# Fitting a nanobody to chorismate mutase

The site considered here, on a bacterial chorismate mutase, posed a mixed chemical problem. Nonpolar side chains lay beside a stretch rich in acidic residues. Burying the former is generally favorable, but covering a carboxylate strips away water, a cost usually repaid by hydrogen bonds or an opposite charge. A nanobody had to manage both surfaces at once.

All structures and outcomes below were computed from models of the interface, and none was measured.

Target sequence: MAVRAIRGATQLDVDEREHLFARTRELVAEVLAQNEVDTEALISVVFTCTPDLTSDFPAAAAREMGLGDVPLLCAVEIAVPHALPRVVRLMAHADLDVPRGAVRHVYLHGATALRRDLAQ

Starting nanobody: EVQLVESGGGLVQPGGSLRLSCAASGFYFVIFWMSWVRQAPGKGLEWIGRISLRGITNYNPSLKSLVTISRDNSKNTLYLQMNSLRAEDTATYYCARIASSRGKTPEEEIAALDYWGQGTTVTVSS

Predicted structure:
């Protein structure tokens, strides 16, 4: 058992609370499922949103999923002009029984452009 | 509020088969590992098995040939398929949510369950 970092990202079609929550839940669920993470093994999740996303906190969606006992943080992504718009990222830390190279990073929807060699 | 409701119990003949269902509500089922446990009349709790988020199962070795656990995340439903039932399989069957998957013994697996259903009774009798 070792602490591993897991990256994730997704893209929204529109900056609306319900859509943000749906895409965040999808991303979180896929991160946990692909890495077989139970909620007690999940240590923390940091979410970032690109500056064009202001409808609500991704962490609120995670709390509704039952992750309220997990430390969660939301931040704004740095405003790089050529970056993909409407992106929610996460960095999760968890206790896993796998080598670093076996961790499954998750890129959904338009965010697959960020990790093309991992997303196919 | 977390709720787990078992159904599908009843009377079945020896050698028969039965599928139990567990309807989950009040939480996001798809991110929780789930378990089945049973208790025969006058006996202690017996861990049956668990299922991960991706559908990977682990079973009590003494029951492995009897049972199959599956889940349907689109319906928030957990299933227990039982085959070749014997009188000794008469018990109340409980659906439960796993808080931690770190248990290695049957006792540790049961201790890791944070929410339980009220159970459904299976009677195996001629």
């Amino acid at each position: 058992m070792a602490v591993r970092a897991i990256r994730g990202a997704t893209q929204l079609d529109v900056d609306e609370r319900e859509h943000l929550f749906a895409r965040t839940r999808e991303l979180v669920a896929e991160v946990l499922a692909q890495n077989e993470v139970d909620t007690e093994a999940l240590i923390s999740v940091v979410f970032t949103c690109t500056p064009d996303l202001t409808s609500d906190f991704p962490a609120a969606a995670a709390r509704e999923m039952g992750l309220g006992d997990v430390p969660l943080l939301c931040a704004v992504e740095i405003a790089v002009p050529h970056a993909l718009p409407r992106v929610v990222r996460l960095m999760a830390h968890a206790d896993l029984d796998v080598p670093r190279g076996a961790v499954r990073h998750v890129y959904l929807h338009g965010a697959t452009a960020l990790r093309r060699d991992l997303a196919q | 509020e977390v709720q787990l409701v078992e159904s599908g119990g009843g009377l079945v003949q020896p050698g028969g088969s039965l599928r139990l269902s567990c309807a989950a509500s009040g939480f996001y089922f798809v991110i929780f590992w789930m378990s089945w446990v049973r208790q025969a009349p006058g006996k202690g709790l017996e861990w049956i098995g668990r299922i991960s988020l991706r559908g990977i199962t682990n079973y009590n070795p003494s029951l492995k040939s009897l049972v199959t656990i599956s889940r349907d995340n689109s319906k928030n439903t957990l299933y227990l398929q039982m085959n070749s039932l014997r009188a000794e399989d008469t018990a109340t069957y409980y659906c439960a949510r796993i808080a931690s998957s770190r248990g290695k013994t049957p006792e540790e697996e049961i201790a890791a369950l944070d929410y339980w259903g009220q159970g459904t009774t299976v009677t195996v009798s001629s």

Residues are numbered sequentially along each chain, without an antibody numbering scheme. Each variant was compared with its parent, the best design up to that point.

## 1. S52T+I56T

In the binder's CDR2, S52 hydrogen-bonded to target E36, which I56 only grazed. In this binder, S52T+I56T sharply reduced predicted binding.

Both threonines hydrogen-bonded to E36, binder L53 packed against it, and binder R54 bonded to the backbone of target A33. However, the L53 backbone lost its hydrogen bond to E36, which may have mattered more than the additions. The parent was kept.

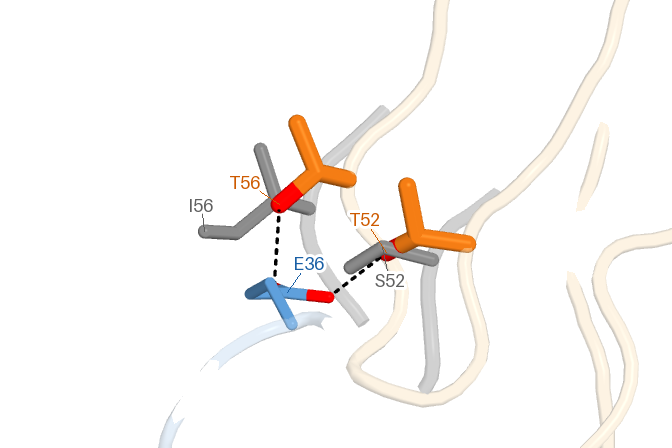
S52T+I56T beside target E36, with old side chains gray, new ones orange and target residues blue. Throughout, dashed lines are the polar contacts of just the one model drawn; only those that persist from model to model count as bonds in the text.

## 2. S52N+I56N

The same serine and isoleucine beside target E36 became asparagines. Due to S52N+I56N, the modeled interaction was undermined.

Both amides hydrogen-bonded to E36, but the backbone bond from binder L53 vanished again. Side-chain donors seemed a poor substitute for it, and the parent remained.

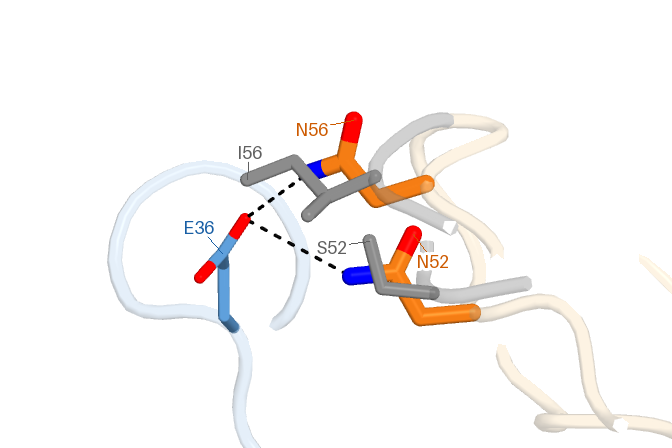
S52N+I56N beside target E36.

## 3. W33Y+L53A

Binder W33, in CDR1, lay against target E36 and D38, while the L53 side chain covered target L32 and A33. Modeling suggested that, upon W33Y+L53A, the binder lost much of its affinity.

No reliable binding geometry emerged, and the variant was dropped. Both mutations removed nonpolar surface, a plausible cause.

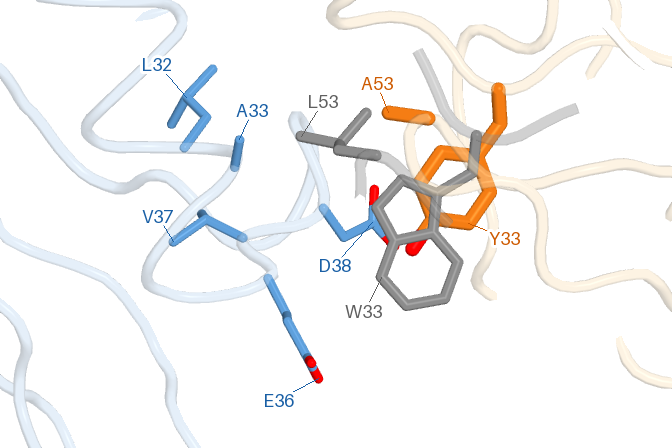
W33Y+L53A with target L32, A33, E36, V37 and D38.

## 4. F32M+S52I

Binder F32 rested on target T39, and S52 offered its hydroxyl to target E36. F32M+S52I greatly reduced computed binding, so the parent stood.

The nanobody could not be placed with confidence. Isoleucine's side chain cannot donate a hydrogen bond, and methionine is more flexible than a ring, so either change could have hurt.

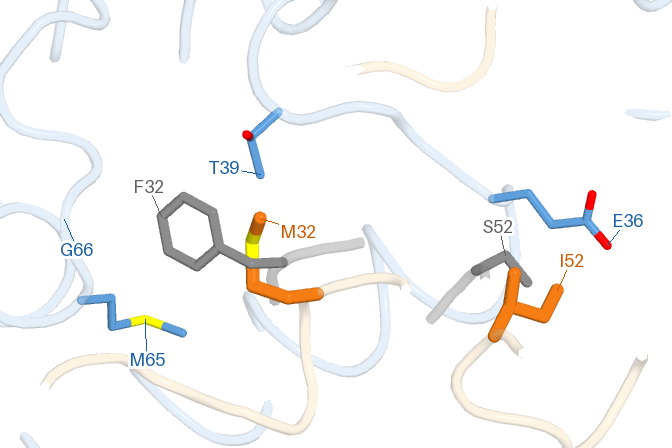
F32M+S52I with target E36, T39, M65 and G66.

## 5. I31L+S101F

Binder I31 nestled among target A29, L32, M65 and L67. In CDR3, S101 held target D38 through backbone and side-chain hydrogen bonds. Due to I31L+S101F, the predicted interaction was severely undermined.

The complex was too uncertain to interpret. Phenylalanine may have deprived D38 of a polar partner, or leucine may have fitted the nonpolar patch poorly. Neither was kept.

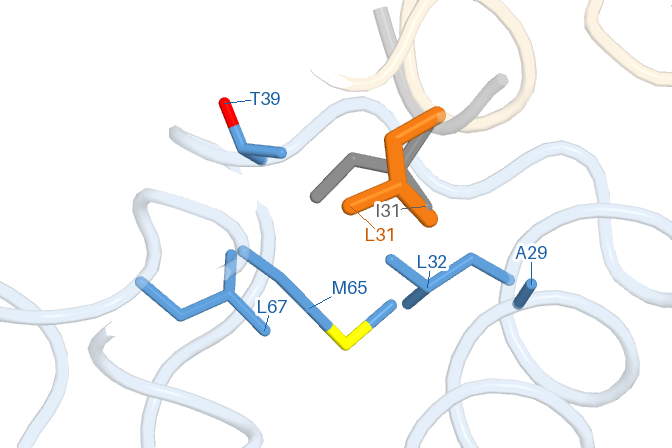
I31L with target A29, L32, T39, M65 and L67.

## 6. W33R+R54H

Binder W33 covered target E36 and D38. Binder R54 touched target A33 and E36, bonded to E36 through its backbone, and lay near the like-charged target R104. Modeling suggested that W33R+R54H cost the binder a great deal of affinity.

The variant had no dependable pose and was discarded. Any electrostatic benefit was perhaps outweighed by lost packing.

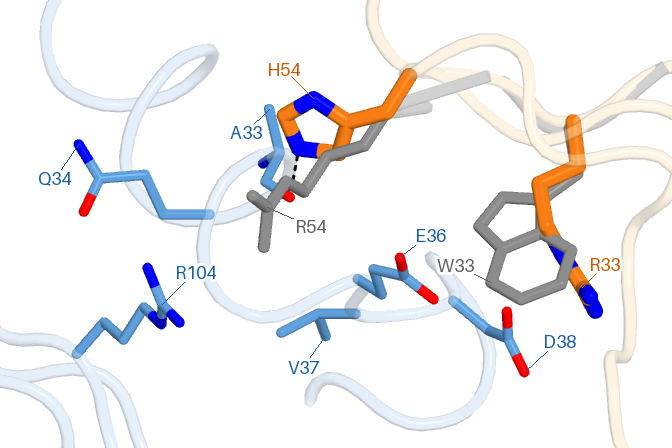
W33R+R54H with target A33, E36, D38 and R104.

## 7. F32H+S52D

Binder F32 contacted target T39, and S52 bonded to target E36. In this binder, F32H+S52D strongly reduced predicted binding, leaving the parent in place.

New contacts could not be assigned. Aspartate would probably repel E36, although the more polar ring at position 32 may also have contributed.

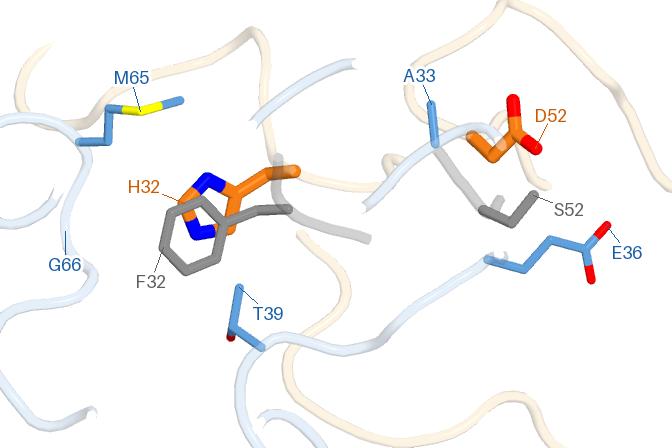
F32H+S52D with target A33, E36, T39, M65 and G66.

## 8. W33Y+A99G

Binder W33 leaned on target E36 and D38, whereas A99 only brushed target D38, T39 and E40. Due to W33Y+A99G, the computed interaction was badly weakened.

The model did not settle on a trustworthy arrangement. The altered ring or a more flexible CDR3 could have been responsible, and both mutations were left behind.

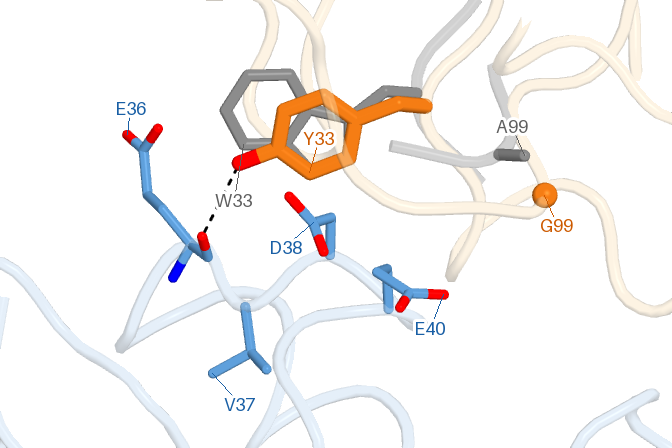
W33Y+A99G with target E36, V37, D38 and E40.

## 9. F32Y+W33Y

Binder F32 sat against target T39, and W33 against target E36 and D38. Modeling suggested that, upon F32Y+W33Y, the binder lost affinity.

Both tyrosines kept those contacts, and Y33 added a hydrogen bond to the E36 backbone. Yet binder S100 and S101 lost their packing against target E40 and D38, respectively. Accommodating the hydroxyls may have disturbed CDR3. The parent was retained.

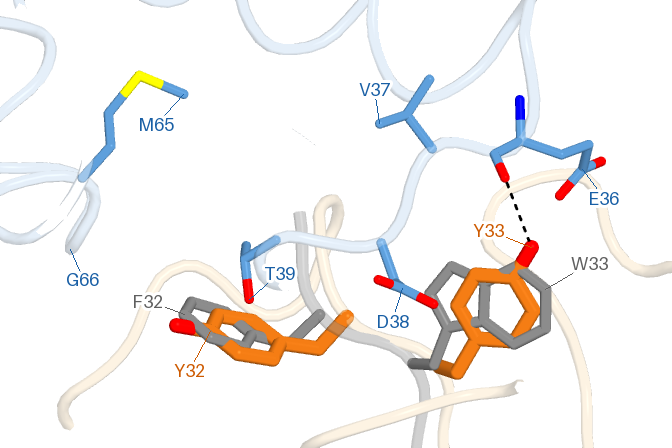
F32Y+W33Y with target E36, V37, D38, T39, M65 and G66.

## 10. I31W+L53K

Binder I31 occupied the patch around target L32 and M65, and L53 met target L32 and A33. I31W+L53K reduced predicted binding drastically and was not adopted.

No credible pose was found. Tryptophan may have been too bulky, while lysine would have brought charge to a nonpolar surface.

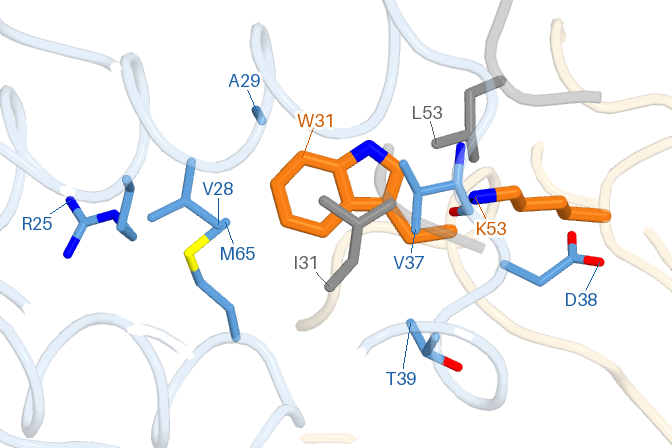
I31W+L53K with target R25, V28, A29, V37, D38, T39 and M65.

## 11. L53A+D114K

Binder L53 covered target L32 and A33, while D114 in CDR3 had no lasting contact. Due to L53A+D114K, the modeled interaction was heavily undermined.

Placement was again uncertain, and the parent stayed. Since variant 3 shared L53A, lost leucine packing was a reasonable suspect, though neither variant isolated it.

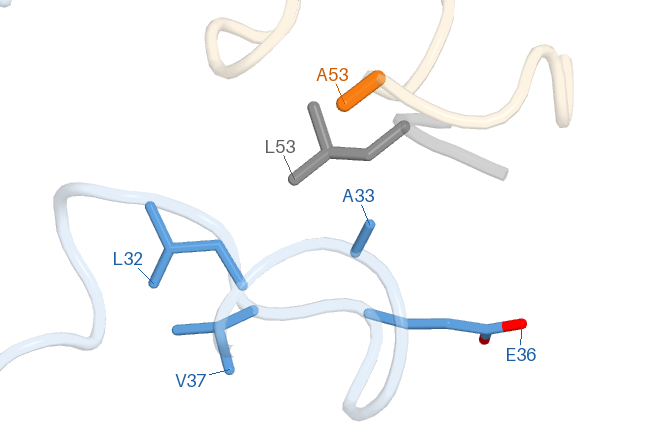
L53A with target L32, A33, E36 and V37.

## 12. W33F+N58K

Binder W33 lay over target E36 and D38, and N58 in CDR2 made no consistent contact. Modeling suggested that, upon W33F+N58K, the binder gained affinity. This variant became the parent.

F33 touched the same residues as tryptophan, and K58 found no steady partner, so these contacts did not explain the gain. A compact ring without a hydroxyl may have fitted better, or lysine may have attracted the acidic site from a distance.

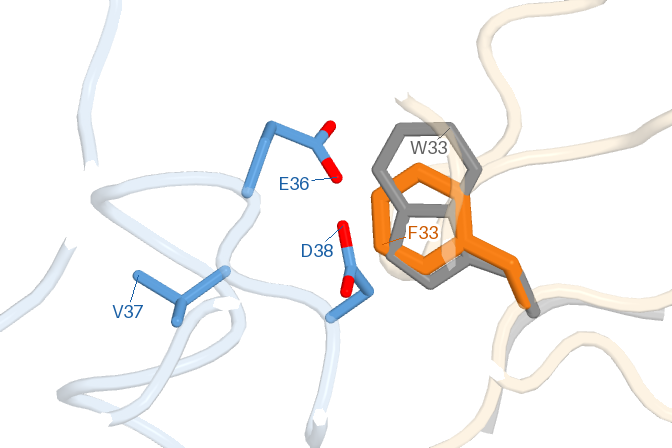
W33F with target E36, V37 and D38.

## 13. F33Y+R102N

Binder F33 rested on target E36 and D38, while R102 touched target M1 and formed a salt bridge with target D95. In this binder, F33Y+R102N greatly reduced expected binding, and the parent was kept.

The bound geometry was unreliable. Asparagine could not preserve the salt bridge, but every variant with Y33 had fared poorly, so either mutation could have been at fault.

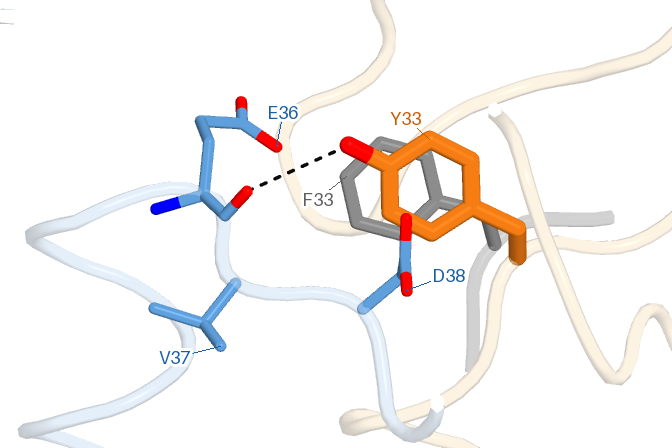
F33Y with target E36, V37 and D38.

## 14. L53V+S101R

Binder L53 packed against target L32 and A33, and S101 hydrogen-bonded to target D38. Due to L53V+S101R, the predicted interaction was much weakened.

The variant lacked a convincing pose and was set aside. Valine may have been too short, and arginine, despite its complementary charge, too large to replace serine beside D38.

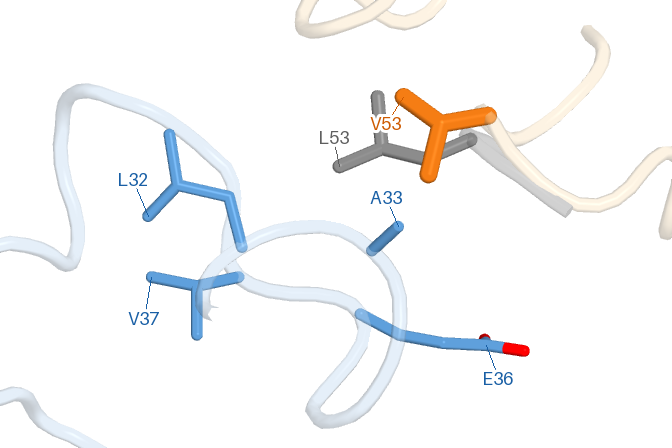
L53V with target L32, A33, E36 and V37.

## 15. V30A+D114R

Binder V30 only skimmed target A29, and D114 had no regular partner on the target. Modeling suggested that, upon V30A+D114R, the binder gained affinity. Both mutations were carried forward.

R114 formed a salt bridge with target E40, while A30 made no stable contact. Binder Y28 gained packing on target A29 and a backbone-to-backbone hydrogen bond with target M65, and binder F32 reached target G66. Binder R54 lost a salt bridge that it had made with target E36 in the parent. The charge reversal probably helped, though alanine may also have let CDR1 settle closer.

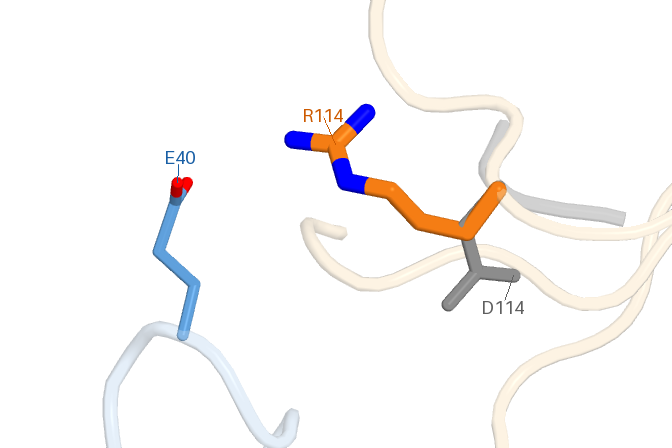
D114R with target E40.

## 16. I98G+G103A

In the binder's CDR3, I98 made only glancing contact with target T39, and G103 had no persistent contact. In this binder, I98G+G103A boosted predicted binding, and both mutations were kept.

Neither new residue steadily touched the target. Binder F33 gained packing on target V37, and R54 met target Q34 and hydrogen-bonded to the backbone of target A33. The parent's backbone hydrogen bond between binder A99 and target E40 disappeared, as did its salt bridge between binder R102 and target D38. The benefit was presumably indirect, perhaps through a reshaped CDR3.

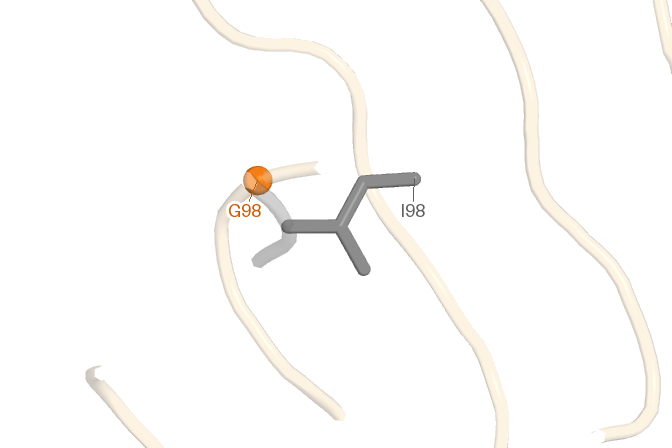
I98G, with no target residue near enough to be drawn.

## What the predictions favored

The best design was variant 16, carrying V30A+W33F+N58K+I98G+G103A+D114R. Its predicted binding was far better than that of the starting nanobody, and its interface was modeled with confidence.

Final nanobody: EVQLVESGGGLVQPGGSLRLSCAASGFYFAIFFMSWVRQAPGKGLEWIGRISLRGITKYNPSLKSLVTISRDNSKNTLYLQMNSLRAEDTATYYCARGASSRAKTPEEEIAALRYWGQGTTVTVSS

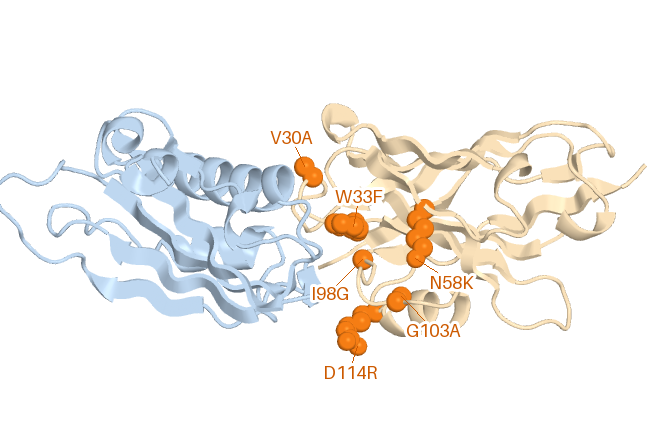
The final complex, with the target pale blue, the binder pale orange and side chains that differ from the start shown as orange spheres.

Because mutations came in pairs, preferences at single positions remained inferences. On the nonpolar surface, the predictions favored medium-sized aliphatic side chains, binder I31 and L53, supported by the rings of Y28 and F32. Binder position 33 did best as phenylalanine, lying across target E36, V37 and D38.

The acidic residues appeared to need two kinds of partner. Target E36 and D38 suited the small hydroxyl side chains of binder S52 and S101, together with backbone hydrogen bonds from L53, R54 and S101. Target D95 and E40 suited the long, positive side chains of binder R102 and R114.

The predictions argued against shortening or charging binder L53, placing tyrosine or arginine at position 33, and replacing I31, F32, R102 or either serine. They also disfavored adding side-chain hydrogen bonds to target E36 at the expense of an existing backbone bond.